Student: The target is bacterial small ribosomal subunit protein bS16.

Target sequence: MAVVIRLRREGKKGRPQYRIVVADKRCPTNGKYIEEVGFYDPMVEAPQGYRLKLQRVSYWLKQGAKPTETVDQIIKKVSKLETKDN

Starting minibinder: SDLEEMKRLIKEIRYALYDKIAEAQDRLDNDPNLSDEEYDRLDKKADRLFTLLFRDSDYGKKQAKMVATGEIKAEPVVAKLKELKKEVEEVQ

Here is the predicted structure of the unmutated complex.
């Protein structure tokens, strides 16, 4: 059993939006998932177009969840934004 | 104009990515008879297409704004967009 962090297609026909979810790798991408940890809307300009609950992502990574390459890139970008000085 | 061609290419690339991702995910979700090898190939294809979508979606929009304000020329941006379109078309 492999737990992954991946994009799940949402939104209407012609207007793609994606949730970032923790799920069993073998579940369909439109099926059940364990937890929603973010979103990606490719039609919205960064940084508002993507967001992660980094604490929840960190928890699942420690549990052995495998992010897809895309999610890994999103994690990296969001982490950079949160390390900026307030 | 070059600005209009640039906007057209950005839109074409985006919609090609949406279509290709949807095709791969529809097979992953709806074809119960995929071999493990076919499943793995489609899964990697979808992830590669998502990577291209995420990496380059904001880039194109930012370049288009800079061309419109005159900060950069359109010709190099159009050339890069044509390269990206080829890359999208070549994803296996």
């Amino acid at each position: 059993m492999a737990v992954v962090i991946r994009l799940r297609r949402e939104g209407k026909k012609g207007r793609p939006q994606y949730r970032i979810v923790v799920a069993d790798k073998r579940c369909p991408t439109n099926g059940k998932y364990i937890e929603e940890v973010g979103f990606y809307d490719p039609m919205v300009e960064a940084p508002q177009g993507y967001r992660l609950k980094l604490q929840r992502v960190s928890y699942w990574l420690k549990q052995g969840a495998k992010p897809t390459e895309t999610v890994d890139q999103i994690i990296k970008k969001v982490s950079k934004l949160e390390t900026k000085d307030n | 104009s070059d600005l209009e061609e640039m906007k057209r290419l950005i839109k074409e690339i985006r919609y090609a990515l949406y279509d290709k991702i949807a095709e791969a995910q529809d097979r992953l979700d709806n074809d119960p008879n995929l071999s493990d090898e076919e499943y793995d190939r489609l899964d990697k294809k979808a992830d590669r297409l998502f990577t291209l979508l995420f990496r380059d979606s904001d880039y194109g929009k930012k370049q288009a704004k800079m061309v419109a304000t005159g900060e950069i020329k359109a010709e190099p941006v159009v050339a890069k967009l044509k390269e990206l379109k080829k890359e999208v078309e070549e994803v296996q």

All structures and outcomes here are computed predictions, with nothing measured in a lab.

Does Phe54→Leu strengthen how the binder holds onto the target?

Tutor: Yes, it strengthens predicted binding. On the binder's second helix, Phe54 rests against target Tyr40, Tyr50, Gln73, Ile74 and Lys77. Leucine keeps the tyrosines and Ile74 and reaches Thr70, while binder Asp29 and Asp47 gain hydrogen bonds. A smaller hydrophobic side chain may fit this patch better. This variant becomes the parent.

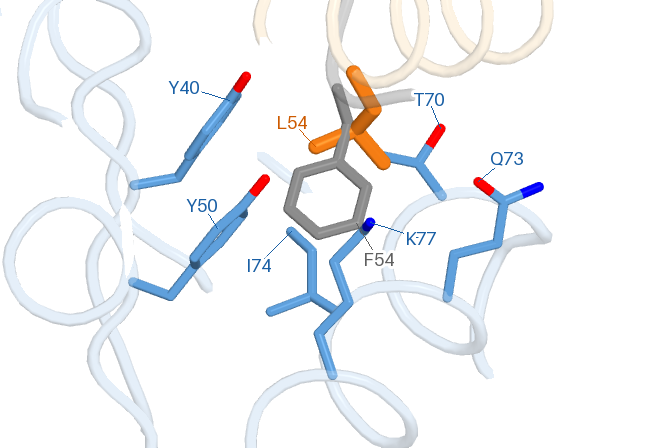
Phe54→Leu, with the old side chain gray, the new one orange, and target residues including Tyr40, Tyr50 and Ile74 blue. Only one of the repeated predictions is pictured each time, with dashes for its possible hydrogen bonds; the text follows the consensus of the predictions, so the two can differ.

Student: Does Tyr15→Asp strengthen the binding of the binder to the target?

Tutor: No, predicted binding stays about the same. Tyr15, on the first helix, only grazes target Gly14, so there seems little to lose. Aspartate makes no lasting contact, and binder Asp47 drops its hydrogen bond to target Thr68. The parent is unchanged.

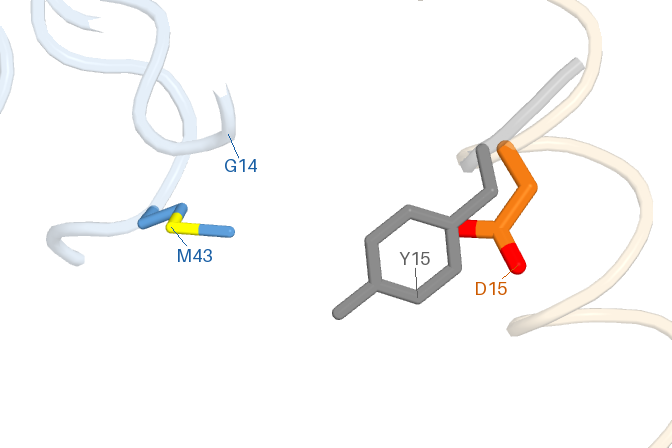
Tyr15→Asp beside target Gly14 and Met43.

Student: Does Phe50→Thr improve binding?

Tutor: No, it makes modelled binding worse. Phe50, on the second helix, lies against target Leu7, Tyr18 and Thr70. Threonine loses the tyrosine, although it and binder Thr51 gain hydrogen bonds to target Thr70. These apparently cannot replace the ring's broad nonpolar surface. Phe50 stays.

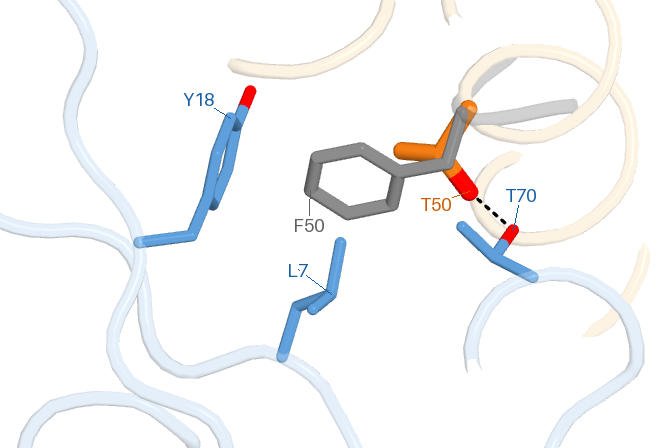
Phe50→Thr with target Leu7, Tyr18 and Thr70.

Student: What's the binding verdict on Asp47→Gln?

Tutor: Unfavorable: much weaker predicted binding. From the second helix, Asp47 hydrogen-bonds to target Thr68 and Thr70 and to the backbone of Glu69 and Thr70. With glutamine, the binder cannot be placed reliably. A short carboxylate probably suits the backbone amides at the start of this target helix better than a longer, neutral side chain. Asp47 stays.

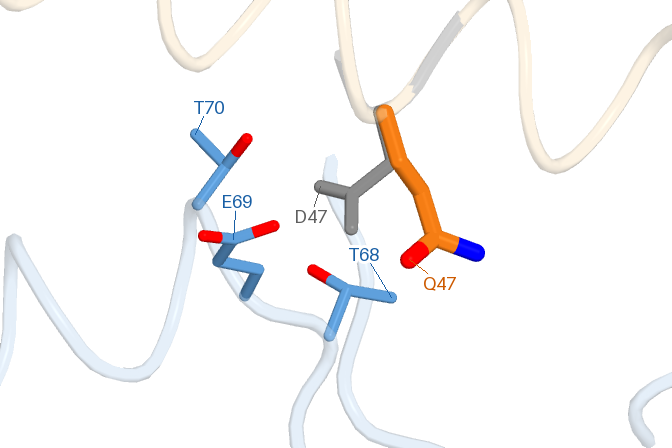
Asp47→Gln with target Thr68, Glu69 and Thr70.

Student: Is the Tyr18→Val variant an improvement or a regression over the parent?

Tutor: A predicted regression. The binder's Tyr18, on the first helix, contacts target Pro16, Pro42 and Met43. Valine may be too short to span these loop residues, though the variant's placement is too uncertain to tell. The tyrosine is kept.

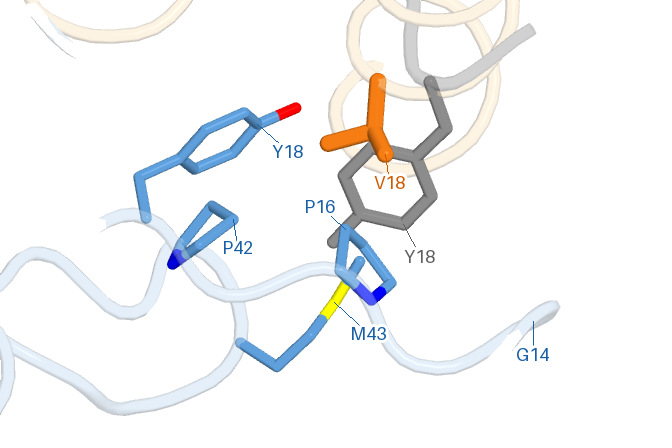
Binder Tyr18→Val with target Pro16, Pro42 and Met43.

Student: Does Tyr39→Thr strengthen the binder's hold?

Tutor: No, computed binding stays roughly where it was. Tyr39, on the second helix, hydrogen-bonds to the backbone of target Cys27, whereas threonine has no stable partner. Binder Asp40 and Asp47 also let go of target Lys25 and Thr68, respectively. These contacts seem dispensable, and the parent stands.

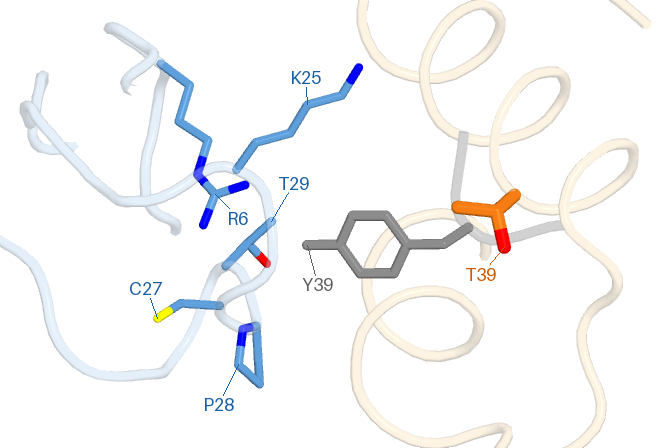
Tyr39→Thr near target Lys25 and Cys27.

Student: Does Phe50→Asn with Thr51→His strengthen binding?

Tutor: No, predicted binding gets far weaker. In the parent, Phe50 covers target Leu7, Tyr18 and Thr70, and neighboring Thr51 sits against target Glu69 and Thr70. The variant has no dependable binding geometry. Losing the ring plausibly hurts, as with threonine, but the substitutions cannot be separated. Neither is kept.

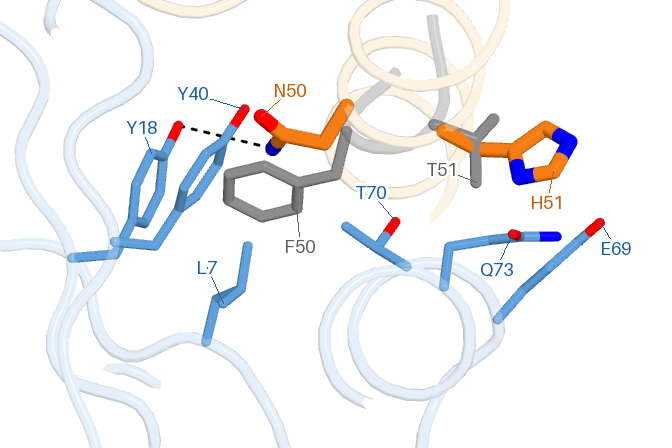
Phe50→Asn and Thr51→His with target Leu7, Tyr18, Glu69 and Thr70.

Student: Does Asp40→Phe improve binding?

Tutor: No, it is predicted to make binding worse. Asp40, on the second helix, forms a salt bridge with target Lys25, while phenylalanine finds no lasting contact. That bridge also disappears with Tyr39→Thr at no clear cost, so its loss alone doesn't explain the result. Asp40 stays.

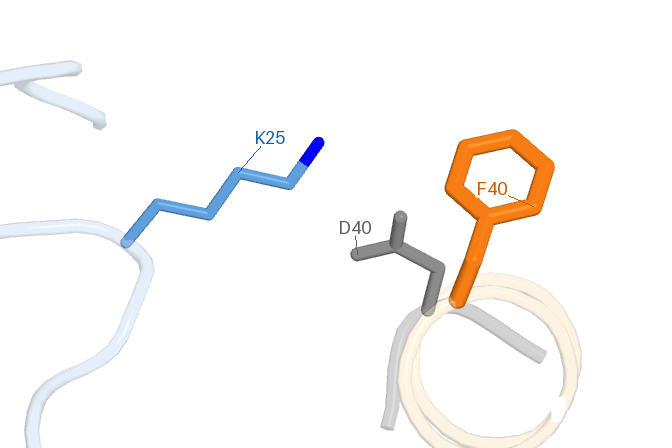
Asp40→Phe beside target Lys25.

Student: What's the verdict on Lys61→Phe?

Tutor: Favorable: stronger predicted binding. Lys61, on the second helix, only brushes target Met43, Val44 and Glu45. Phenylalanine settles against them, probably because its ring suits the loop's nonpolar surface. Binder Arg14 and Tyr15 gain hydrogen bonds to the backbone of target Pro42 and Gly14, respectively, although some contacts elsewhere go, including Asp40's salt bridge. Phe61 joins Leu54 in the parent.

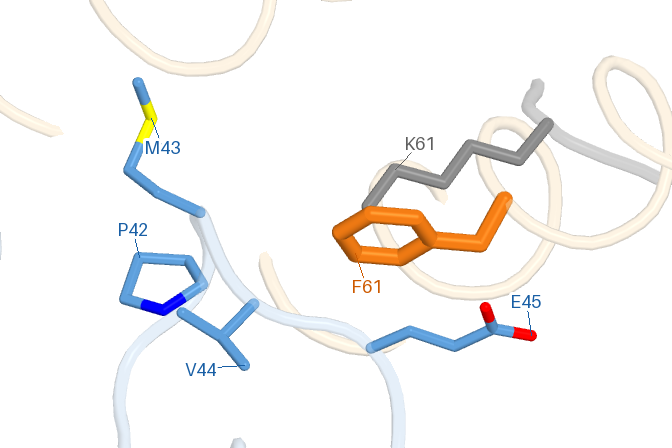
Lys61→Phe with target Met43, Val44 and Glu45.

Student: Is Ala22→Glu with Leu54→Tyr an improvement or a regression?

Tutor: A large predicted regression. Ala22, on the first helix, touches target Arg9, while glutamate meets Lys13 instead. Tyrosine keeps most of Leu54's partners but loses target Thr70, and the new hydrogen bonds from binder Arg14 and Tyr15 vanish. Extra bulk or polarity at either site could be responsible. Neither substitution is kept.

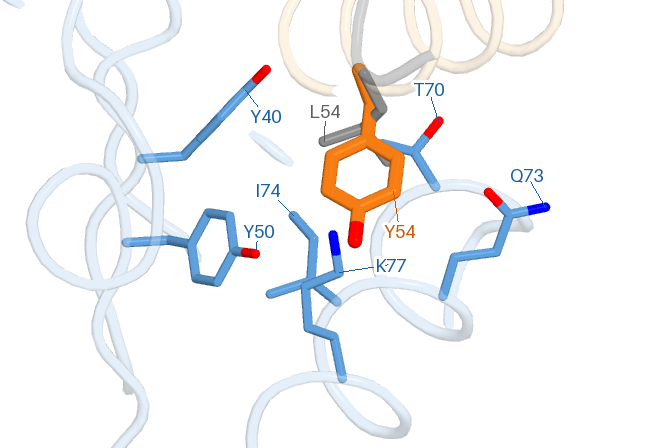
Leu54→Tyr with target Tyr40, Tyr50, Thr70 and Ile74.

Student: Does Tyr15→Ile strengthen how the binder holds on?

Tutor: No, modelled binding gets weaker. In this parent, Tyr15 touches target Gly14, Pro16 and Met43 and hydrogen-bonds to the glycine's backbone. Isoleucine only rests on Gly14. Binder Tyr18 gains a hydrogen bond to target Gly11, while Asp47 loses one to target Glu69. The losses may outweigh the gain, though the cause is uncertain. The parent stands.

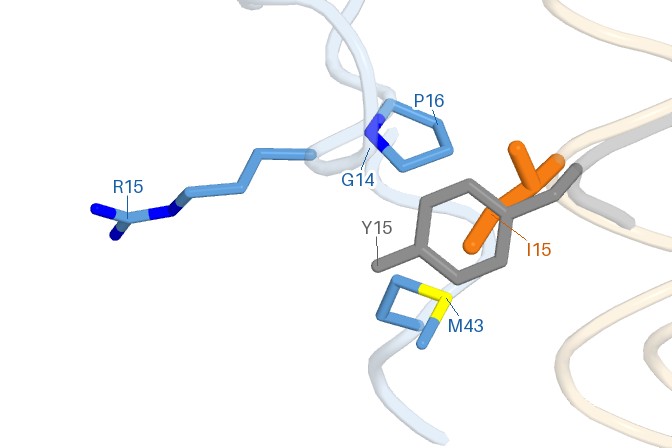
Tyr15→Ile with target Gly14, Pro16 and Met43.

Student: Does Ser57→Pro strengthen binding to the target?

Tutor: No, predicted binding gets much weaker. Ser57 only skims target Tyr40 and Pro42, yet the proline variant has no trustworthy placement. Proline lacks a backbone amide hydrogen and probably distorts the second helix, which carries much of the interface. Ser57 stays.

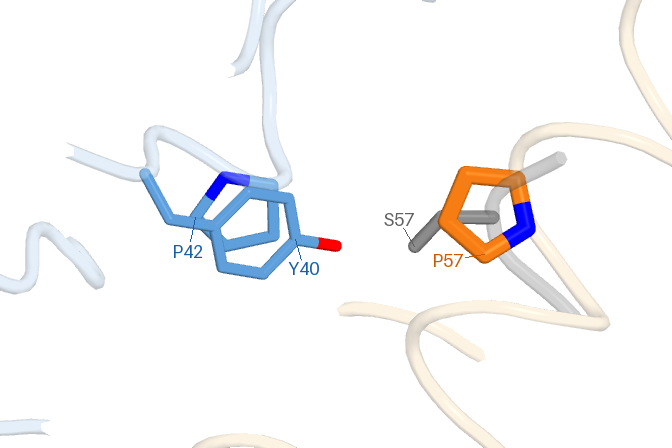
Ser57→Pro near target Tyr40 and Pro42.

Student: Does Leu53→Ile improve binding?

Tutor: No, it makes computed binding far worse. Leu53, on the second helix, nestles against target Tyr18, Tyr40 and Pro42. Isoleucine keeps just a glancing contact with Tyr40, and binder Phe61 and Lys65 lose packing against target Met43 and Glu45. Branching nearer the backbone seems to spoil the fit despite the equal size. Leu53 stays.

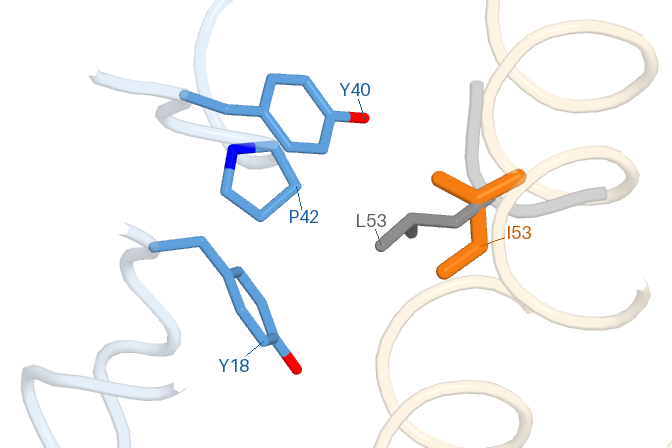
Leu53→Ile with target Tyr18, Tyr40 and Pro42.

Student: What's the verdict on Tyr15→Asp together with Glu71→Val?

Tutor: Favorable: stronger predicted binding. Asp15 gives up the tyrosine's contacts and merely grazes target Gly14. Binder position 71, in a loop, has no persistent target contact before or after. Binder Arg14 trades its hydrogen bond for packing against target Pro16 and Pro42, and binder Tyr18 bonds to the backbone of target Gly11. These shifts don't clearly explain the gain. Tyr15→Asp alone is neutral in an earlier parent, but neither substitution is isolated in this one. Both enter the parent.

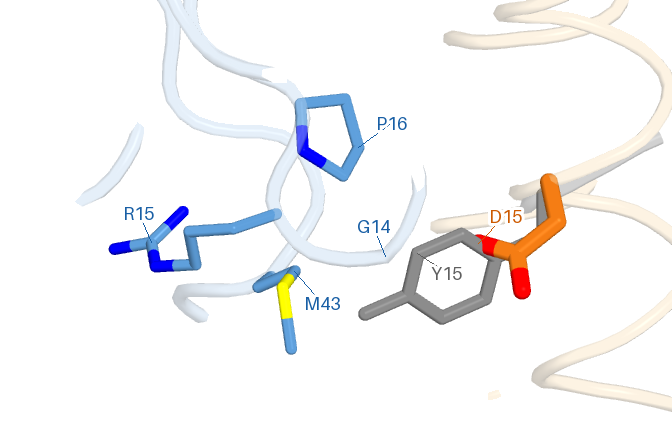
Tyr15→Asp with target Gly14, Pro16 and Met43.

Student: Is Asp58→Lys an improvement or a regression over that parent?

Tutor: A large regression in predicted binding. Asp58, on the second helix, hydrogen-bonds to target Tyr50 and forms a salt bridge with Lys77. Lysine holds neither, and its positive charge is probably repelled by target Lys77. Asp58 stays.

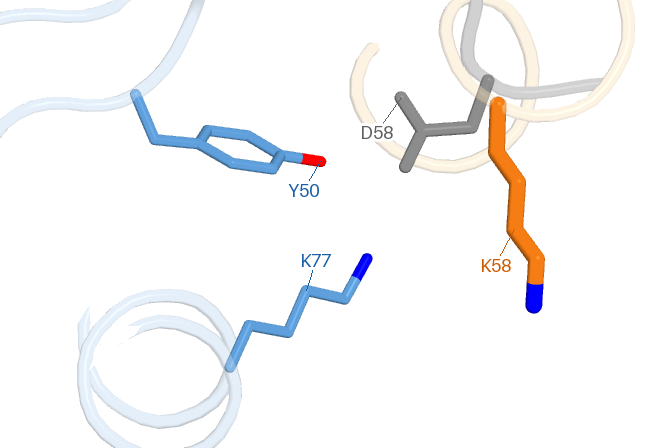
Asp58→Lys with target Tyr50 and Lys77.

Student: Does Asp29→Ser with Leu54→Arg strengthen the binder's hold?

Tutor: No, modelled binding gets far weaker. Asp29, on the first helix, touches target Pro28 and hydrogen-bonds to Thr29 and Asn30. The variant docks differently, with Ser29 against target Arg6 and Leu7, and Arg54 disengaged from the patch leucine covers. Losing the aspartate's bonds, bringing charge to a largely nonpolar site, or both could be the cause. Neither is kept.

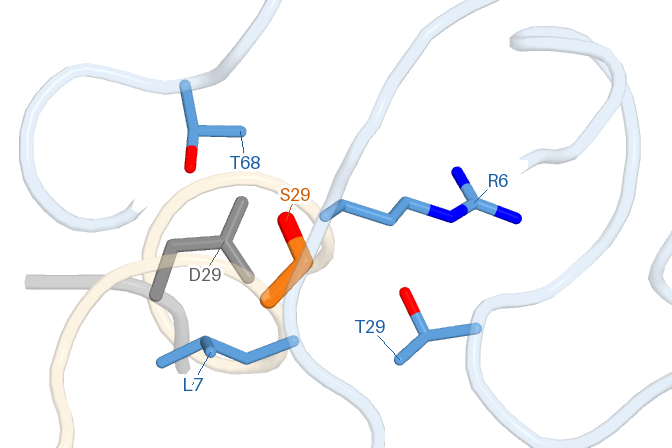
Asp29→Ser with target Arg6, Leu7 and Thr29, the old binder overlaid on the new pose.

Student: Does Leu54→Ser strengthen binding?

Tutor: No, predicted binding gets much weaker. Leu54 fits among target Tyr40, Tyr50, Thr70, Gln73 and Ile74. Serine exchanges that packing for hydrogen bonds to target Tyr50 and Lys77, which apparently cannot make up for the missing hydrophobic bulk. Leu54 stays.

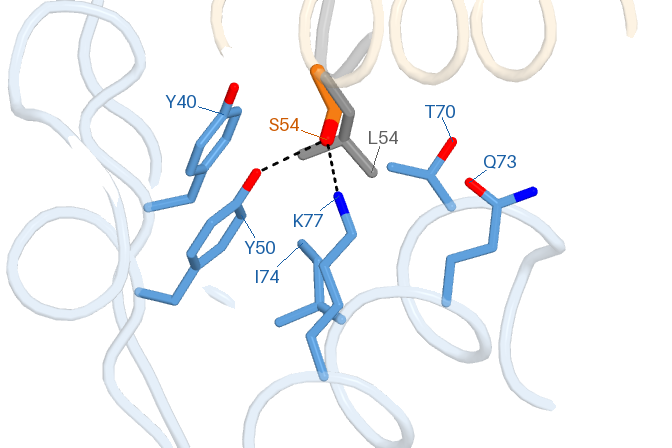
Leu54→Ser with target Tyr40, Tyr50, Ile74 and Lys77.

Student: Which design comes out best overall?

Tutor: The one carrying Phe54→Leu, Lys61→Phe, Tyr15→Asp and Glu71→Val. It is predicted to bind far better than the start, with a confidently modelled interface.

Its sequence: SDLEEMKRLIKEIRDALYDKIAEAQDRLDNDPNLSDEEYDRLDKKADRLFTLLLRDSDYGFKQAKMVATGVIKAEPVVAKLKELKKEVEEVQ

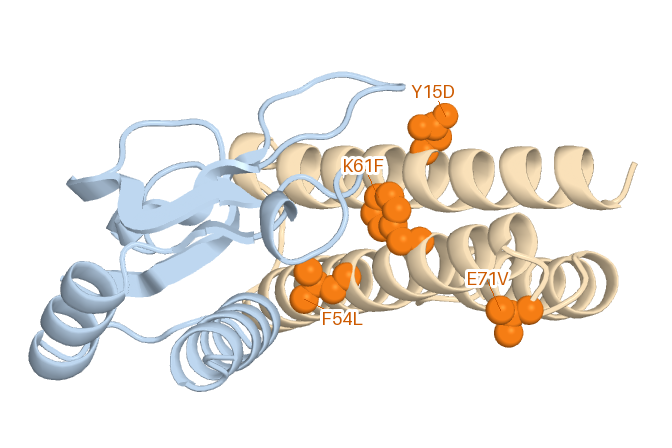
The whole final complex, with the target pale blue, the binder pale orange and side chains that differ from the start as orange spheres.

Student: What does this target want from a binder?

Tutor: The predictions favor a closely fitted hydrophobic face on the binder's second helix: an aromatic ring at 50 against target Leu7 and Tyr18, leucines at 53 and 54 around target Tyr40, and phenylalanine at 61 on the target loop from Pro42 to Glu45.

Around that face, they favor short acidic side chains, with Asp47 bonding to the backbone of target Glu69 and Thr70, and Asp58 meeting target Tyr50 and Lys77. On the first helix, they prefer tyrosine to valine at 18. Binder Asp26 and Asp29 also engage target Arg9 and Thr29, respectively, though neither is varied alone. Position 39 tolerates threonine, and 15 accepts aspartate.

They argue against small polar residues at 50 or 54, glutamine at 47, charge reversal at 58, proline at 57, phenylalanine at 40, and isoleucine at 15 or 53. On the hydrophobic face, shape appears to matter more than added hydrogen bonds.